Minibinder design against a DUF1048 domain-containing protein

The starting design is a 65-residue, three-helix minibinder set against a helical face of its target, a DUF1048 domain-containing protein from Actinomycetes. All structures and binding effects described here are inferred by computation, not observed.

Target sequence: MTTEPTEPKSRYRQYLEMVTGPLEDKKRWRQYKARVKELPDNYHTAVEALERYLMHFGPTAQADSLLEMLEDLADLFEQSAADETPIREIVGQDPAEFAEAFLANYPGGSWIRRERERLSNAIDRVTGDTP

Starting binder: MSFISAEEARRLLEELADRLIREPGVDEDSEEGRLFRRLVAALEAAIKDDDEDFLYLIYNKYLRR

A model of the two together, with the target as the first chain:
Amino acid sequence: MTTEPTEPKSRYRQYLEMVTGPLEDKKRWRQYKARVKELPDNYHTAVEALERYLMHFGPTAQADSLLEMLEDLADLFEQSAADETPIREIVGQDPAEFAEAFLANYPGGSWIRRERERLSNAIDRVTGDTP
Amino acid sequence: MSFISAEEARRLLEELADRLIREPGVDEDSEEGRLFRRLVAALEAAIKDDDEDFLYLIYNKYLRR
Repeated sequence: MTTEPTEPKSRYRQYLEMVTGPLEDKKRWRQYKARVKELPDNYHTAVEALERYLMHFGPTAQADSLLEMLEDLADLFEQSAADETPIREIVGQDPAEFAEAFLANYPGGSWIRRERERLSNAIDRVTGDTP
Repeated sequence: MSFISAEEARRLLEELADRLIREPGVDEDSEEGRLFRRLVAALEAAIKDDDEDFLYLIYNKYLRR
């Protein structure tokens, strides 16, 4: 006996999950934004700038991990603000490099560095340059 | 300043709602279809006028696949 057509209650579960996922993400997003808003002004501004950078590049690599990345960023800056760690010490002299290294901790997050490598290699190949 | 305009945010919200409504196997005139439409309407109401950056995040997570 084979019962492979989807049963009605399995279809309801699919619909509930499709609707509840965005609602759960809304709660997490609001909690994240509230955490960032409570930071001291300089830390708050830094997190927002990093958030914008990560959101431009995170979705093309791993959209499922983006909210997790932002929550971890908030964890880092909350701890750093509590420890009074200067922002420059957190992000270094190249904030884009910091953000890319941070992104690399998540599945598929190394894509920016790989694309930079691919570009350099392609140009080297057509120009005859050696590394 | 946000990643997207208010028009784009509204369009992405409508696209999310359309995708959720159009999933295969839902008979619009059944009790199941009516419950689904109520759930989608509740979702739309809950996220309407939400942060444009959040709507962009939702679009990338659920609609770009």

Binder helix 1 touches target Met18, while helix 2 runs past target Tyr12, Tyr15, Val19 and Leu23. Helix 3 covers target Pro22 and Trp29, with binder Lys61 and Tyr62 making polar bonds to target Asp25. Each step is compared with the parent, the best design so far, and its swaps carry forward only if the variant becomes the new parent.

Step 1. The complex with p.Phe3Gln/p.Ile58Val is predicted to be looser than with the starting design. In the parent, binder Phe3 rests on target His56, and binder Ile58 on target Pro22 and Asp25. The variant cannot be placed reliably, possibly because both swaps remove nonpolar surface.

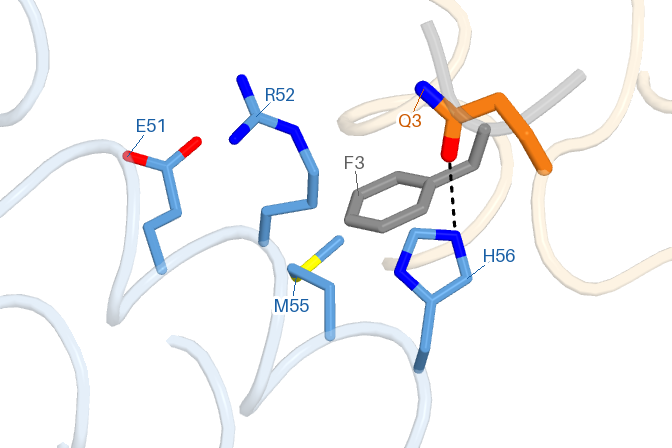
The p.Phe3Gln swap beside target Glu51, Arg52, Met55 and His56, with the old side chain gray, the new one orange and target residues blue. In every panel, a dashed line is a polar contact in that particular model; the description keeps to bonds found in a majority of the models.

Step 2. In the modelled complex, the p.Val26Gly variant binds less favorably than the parent. Binder Val26 has no lasting target contact, so contacts do not explain why the variant's placement is uncertain. Glycine may make this loop too flexible.

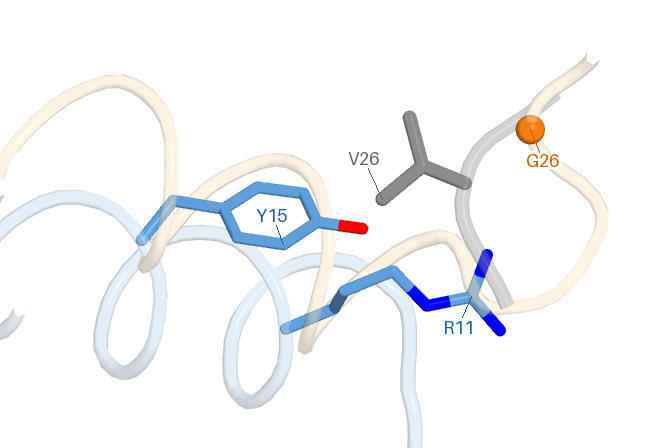
The p.Val26Gly variant laid onto the parent's pose, near target Arg11 and Tyr15.

Step 3. The swaps p.Pro24Tyr/p.Asp53Met/p.Asn60Leu seem to help predicted binding. In helix 1, Pro24 only grazes target Tyr15, whereas Tyr24 lies against target Arg11 and Tyr15 and hydrogen-bonds to Gln14. In helix 3, Met53 removes a negative charge near target Glu51 and reaches beyond Trp29 to Glu51, Arg52 and Met55. Binder Leu60 adds target Gly58 to the existing Pro59 contact. Less repulsion and broader packing could both contribute, but the binder also shifts, and no swap is isolated. This becomes the parent.

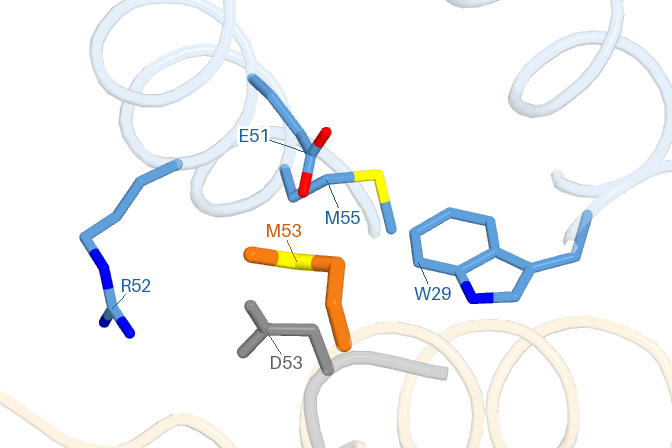
The p.Asp53Met swap among target Trp29, Glu51, Arg52 and Met55.

Step 4. The complex with p.Met1Asn/p.Phe3His/p.Arg65Gln is expected to be looser than with the parent. Binder Met1 hydrogen-bonds to target Arg52 through backbone, and binder Phe3 now nestles against target Arg52, Met55 and His56. Neither replacement holds on, perhaps because histidine suits this patch less than the more hydrophobic phenylalanine. Binder position 65 stays unengaged.

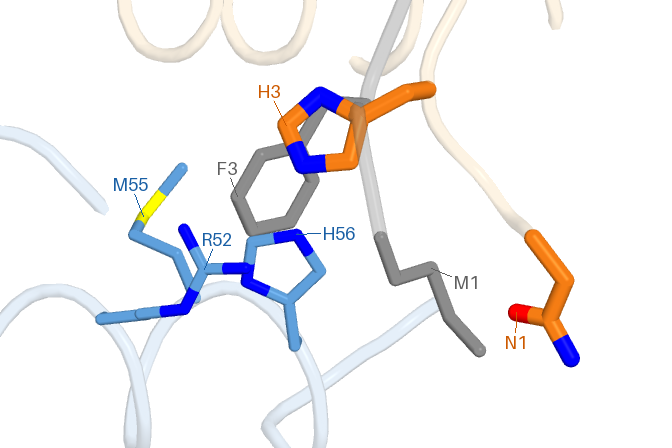
The p.Phe3His and p.Met1Asn swaps near target Arg52, Met55 and His56.

Step 5. The p.Arg19Val/p.Ala42Trp/p.Leu60Ile variant binds far less favorably in the model. The parent's Arg19 brushes target Met18, its Ala42 meets target Lys26, and its Leu60 covers target Gly58 and Pro59. No dependable arrangement emerges for the variant. Tryptophan may be too bulky beside that lysine, though the other swaps could also matter.

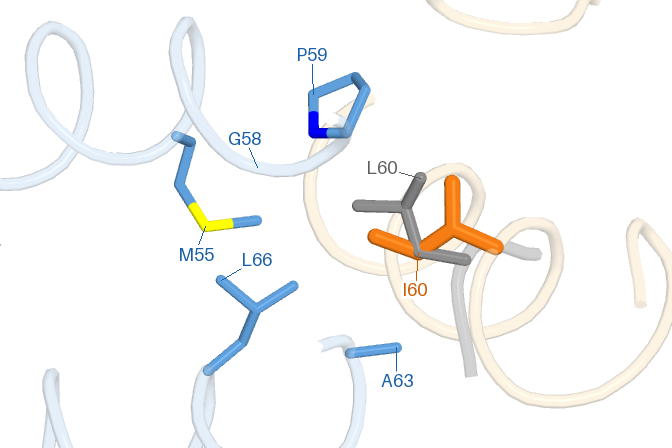
The p.Leu60Ile swap near target Met55, Gly58, Pro59 and Leu66.

Step 6. The swaps p.Phe3Met/p.Phe54Tyr/p.Tyr56Phe seem to hurt predicted binding badly. Besides altering the binder's Phe3, they add a hydroxyl where Phe54 meets target Lys26 and Trp29, and remove one where Tyr56 meets target Met55 and Pro59. The changes look conservative, but the variant's position is too uncertain to show which is responsible.

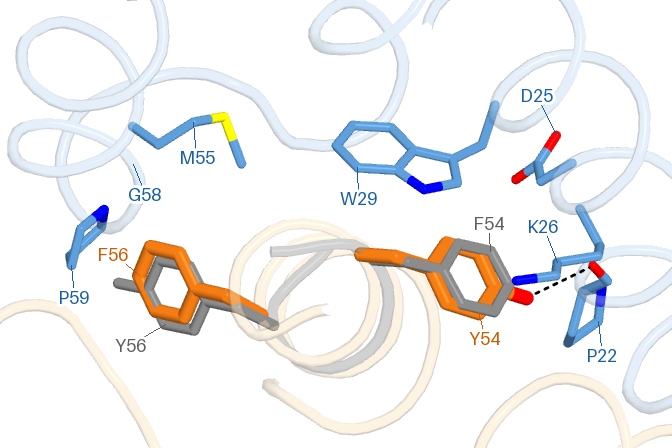
The p.Phe54Tyr and p.Tyr56Phe swaps with target Lys26, Trp29, Met55 and Pro59.

Step 7. The complex with p.Arg38Glu/p.Ala42Glu/p.Leu57Ile is predicted to be tighter than with the parent. In helix 2, Glu38 keeps the old contact with target Leu23, while Glu42 trades target Lys26 for Leu23 and a salt bridge to Arg30. Binder Ile57 retains target Trp29 and Leu67 and adds Met55. Acidic side chains plausibly suit this basic stretch of the target, though the isoleucine may help too. All three carry forward.

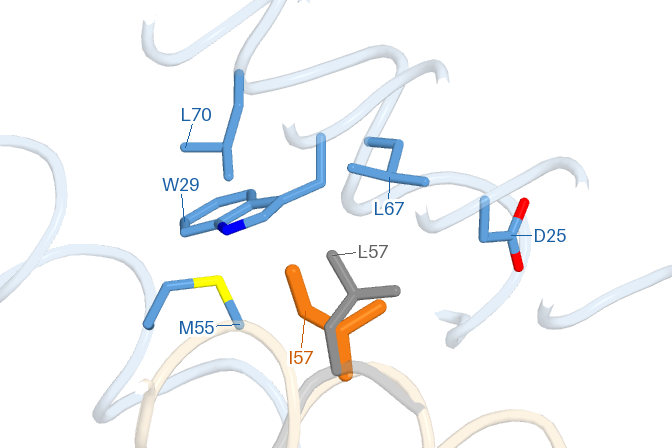
The p.Leu57Ile swap among target Trp29, Met55, Leu67 and Leu70.

Step 8. Modelled with the target, the p.Glu32Asp/p.Tyr62Phe variant binds much less favorably. The parent's Glu32 hydrogen-bonds to target Tyr12 and, through backbone, Tyr15. Its Tyr62 hydrogen-bonds to target Asp25 and the Gly21 backbone. Aspartate has less reach and phenylalanine lacks the hydroxyl, and either could explain why no convincing complex forms.

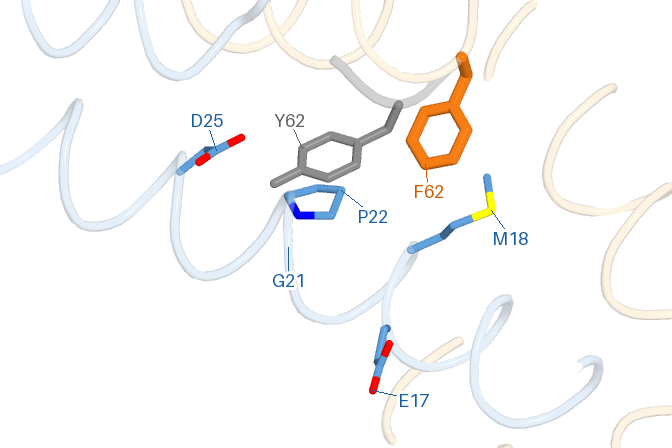
The p.Tyr62Phe swap beside target Met18, Gly21, Pro22 and Asp25.

Step 9. The swaps p.Leu35Met/p.Tyr56Phe/p.Leu63Met seem to weaken predicted binding. Binder Met35 sits against target Val19 and Thr20, which leucine only skims, but binder Phe56 loses target Met55 and keeps just Pro59. Binder position 63 stays out of contact, and Tyr62 stops packing against target Asp25. The losses apparently outweigh the gain.

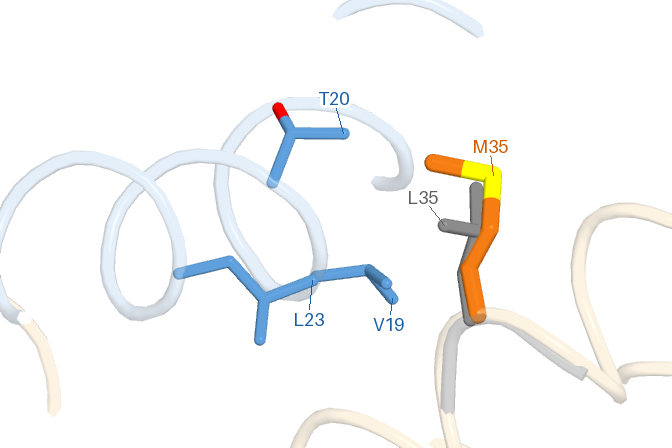
The p.Leu35Met swap facing target Val19, Thr20 and Leu23.

Step 10. The complex with p.Met1Asn/p.Leu16Phe is expected to be tighter than with the parent. Binder Asn1 exchanges a contact with target His56 for a backbone hydrogen bond to Arg52. Binder Phe16 settles against target Met18, which leucine scarcely reaches, and aromatic rings generally pair well with methionine. Binder Tyr62 leaves Met18, while Glu42 gains a salt bridge to target Lys26. Asn1 also appears in step 4, so its own value is unclear. This is the new parent.

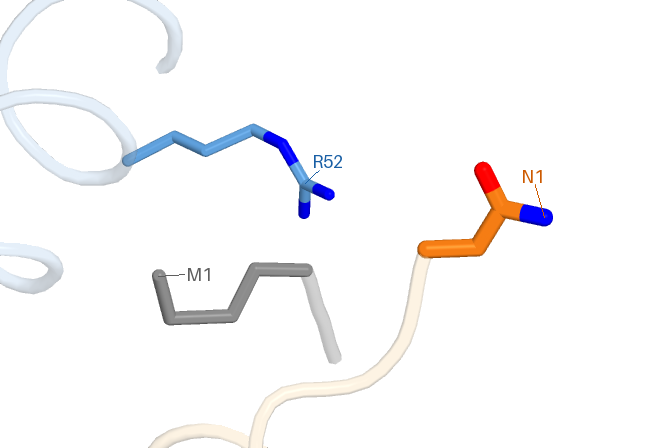
The p.Met1Asn swap near target Arg52, with the old binder laid onto the new pose.

Step 11. The p.Glu32Phe/p.Phe54Leu variant binds far less favorably in the model and has no trustworthy placement. It gives up the binder's acidic side chain beside target Tyr12 and Tyr15, and its ring against target Asp25, Lys26 and Trp29. Either loss could be costly.

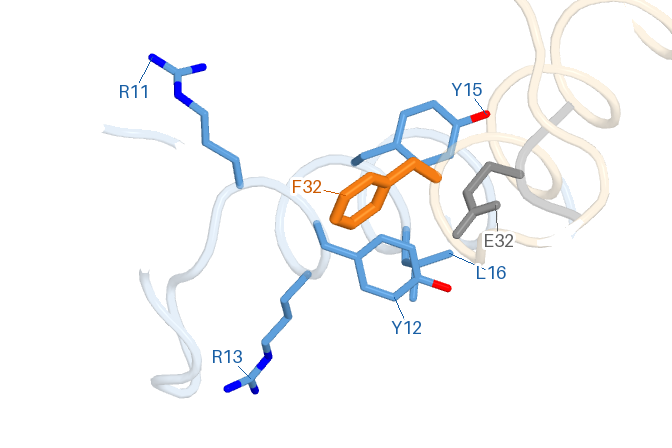
The p.Glu32Phe swap, laid onto the parent's pose, near target Arg11, Tyr12, Tyr15 and Leu16.

Step 12. The swap p.Asp29Asn seems neutral for predicted binding, and the parent stays. Neither side chain engages the target from this binder loop. Elsewhere, binder Glu23 gains a backbone hydrogen bond to target Arg11, while binder Glu42 loses its salt bridge to target Lys26.

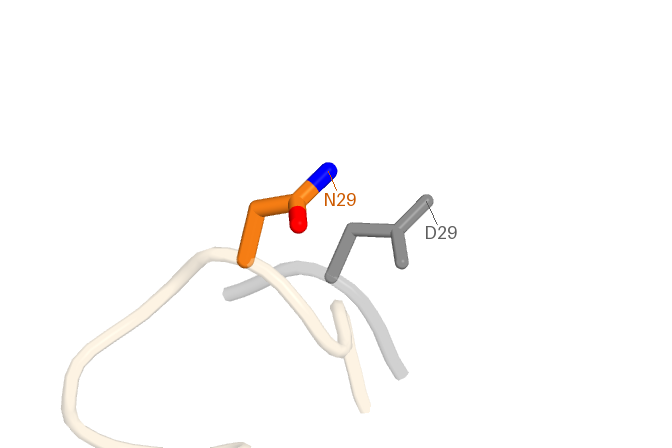
The p.Asp29Asn swap, with no target residue close enough to draw.

Step 13. The complex with p.Leu60Gln/p.Arg64Thr is predicted to be looser than with the parent. Binder Leu60 spans target Gly58, Pro59 and Leu66, but glutamine keeps only Pro59, suggesting a poorer match to this nonpolar patch. Binder Thr64 also loses arginine's contact with Pro59, including a hydrogen bond to its backbone.

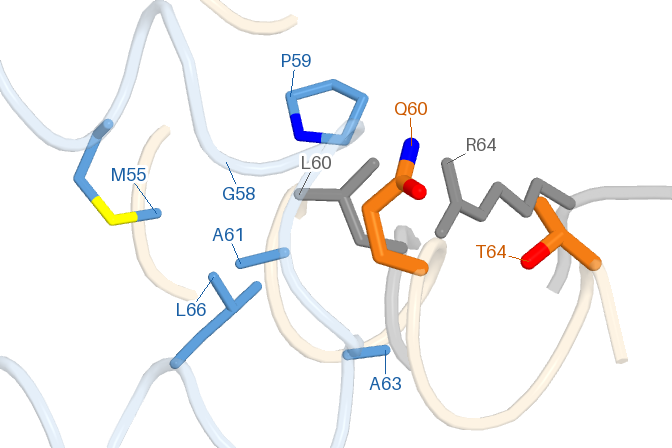
The p.Leu60Gln and p.Arg64Thr swaps near target Gly58, Pro59, Ala63 and Leu66.

Step 14. In the modelled complex, the p.Phe36Leu variant binds more favorably and becomes the parent. Both side chains only graze target Tyr15 and Val19, so direct contacts do not explain the gain. Binder Glu23 picks up a backbone hydrogen bond to target Arg11, while binder Lys61 and Arg64 lose some packing. The smaller residue may let the helices settle differently.

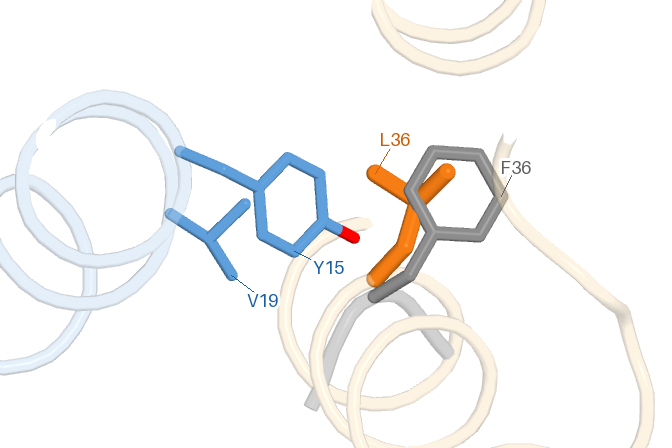
The p.Phe36Leu swap near target Tyr15 and Val19.

Step 15. The swaps p.Glu23Gln/p.Glu32Ile/p.Phe54Val seem to hurt predicted binding severely. Binder Gln23 and Ile32 lose the backbone hydrogen bonds to target Arg11 and Tyr15, respectively, although Ile32 adds target Leu16. Binder Val54 still touches target Lys26 and Trp29, but with a much smaller side chain. Merely staying in contact appears insufficient.

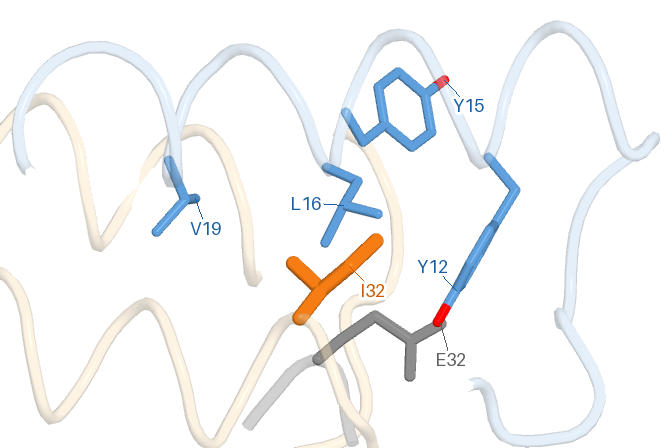
The p.Glu32Ile swap among target Tyr12, Tyr15, Leu16 and Val19.

Step 16. The complex with p.Phe3Ser/p.Glu42Ala/p.Met53Asp is expected to be much looser than with the parent. Binder Ser3 leaves the target's Arg52, Met55 and His56 patch, and Ala42 loses the bonds to target Lys26. Binder Asp53 puts a negative charge back near target Glu51. Lost packing and poorer charge matching probably add up.

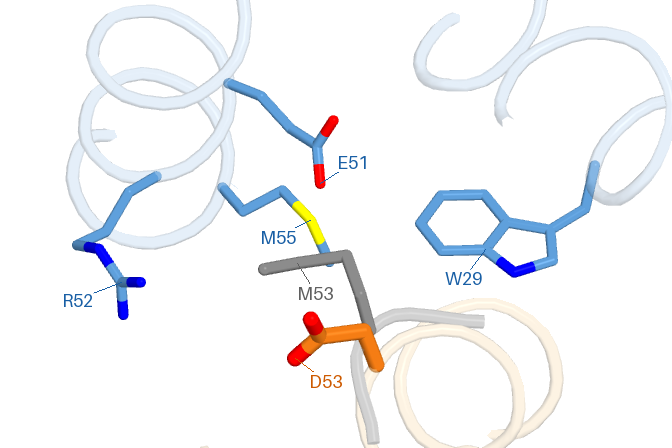
The p.Met53Asp swap among target Trp29, Glu51, Arg52 and Met55.

Step 17. The p.Phe16Asn/p.Ala46Glu/p.Met53Leu variant binds far less favorably in the model. Binder Glu46 gains bonds to target Lys26 and Arg30, which alanine lacks, and Leu53 keeps methionine's partners while adding target Arg52. However, binder Asn16 loses target Met18, and the backbone hydrogen bonds to target Arg11 and Tyr15 disappear. Losses at that end of the interface may dominate.

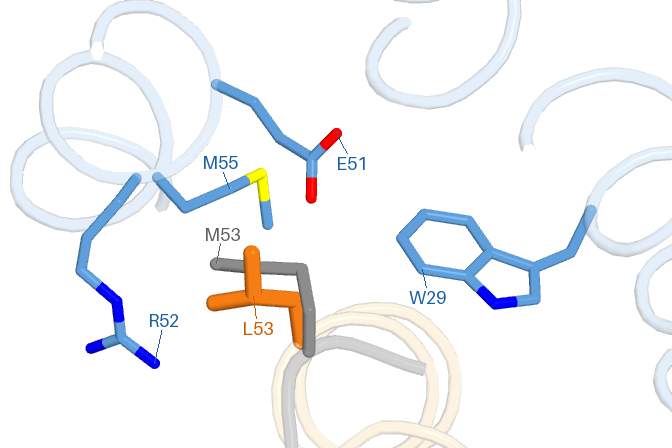
The p.Met53Leu swap among target Trp29, Glu51, Arg52 and Met55.

Step 18. The swap p.Leu20Phe seems to hurt predicted binding greatly. Binder Leu20 fits against target Tyr15 and Met18, whereas phenylalanine meets Tyr15 and Val19. Despite new contacts elsewhere, the backbone hydrogen bonds to target Arg11 and Tyr15 go, as does binder Val26's contact with Tyr15. The larger ring probably displaces its neighbors.

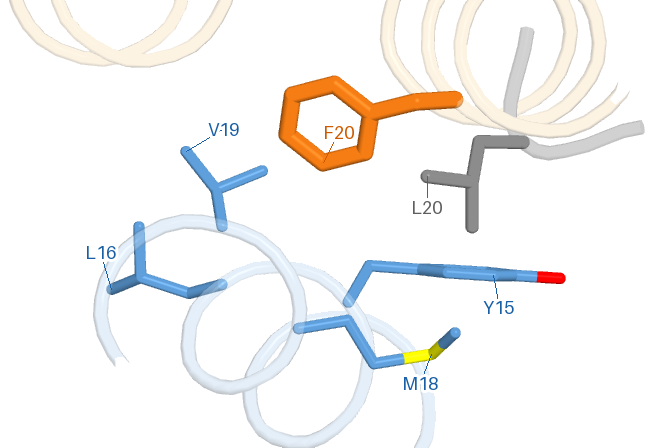
The p.Leu20Phe swap among target Tyr15, Leu16, Met18 and Val19.

The best design comes from step 14 and also carries the swaps from steps 3, 7 and 10. It is predicted to bind far better than the start, with a confidently modelled interface.

Final binder: NSFISAEEARRLLEEFADRLIREYGVDEDSEEGRLLRELVAELEAAIKDDDEMFLYIIYLKYLRR

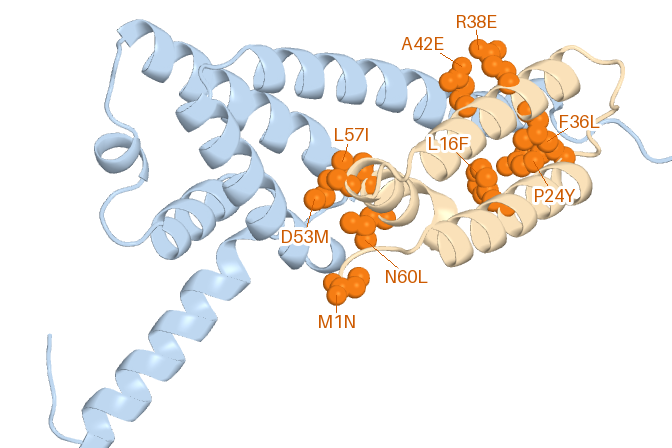
The whole final complex, with the target pale blue, the binder pale orange and side chains that differ from the start as orange spheres.

Around target Arg11, Tyr15 and Met18, the predictions favor binder Phe16, Leu20 and Tyr24 for packing, with Glu23 and Glu32 making backbone hydrogen bonds. Near target Leu23, Lys26 and Arg30, they favor glutamates at binder positions 38 and 42. Across target Trp29, Met55, Pro59 and Leu67, they favor the binder's hydrophobic Met53, Phe54, Ile57 and Leu60, flanked by aromatic Phe3 and Tyr56. Target Asp25 is matched by the charge of binder Lys61 and the hydroxyl of Tyr62.

The predictions disfavor an acid facing target Glu51, polar replacements at binder positions 3, 16 and 60, and any tried replacement of Glu32 or Phe54, though these all come from combined swaps. Single swaps give the clearest guidance: the predictions favor leucine over phenylalanine at binder positions 20 and 36, and valine over glycine at 26.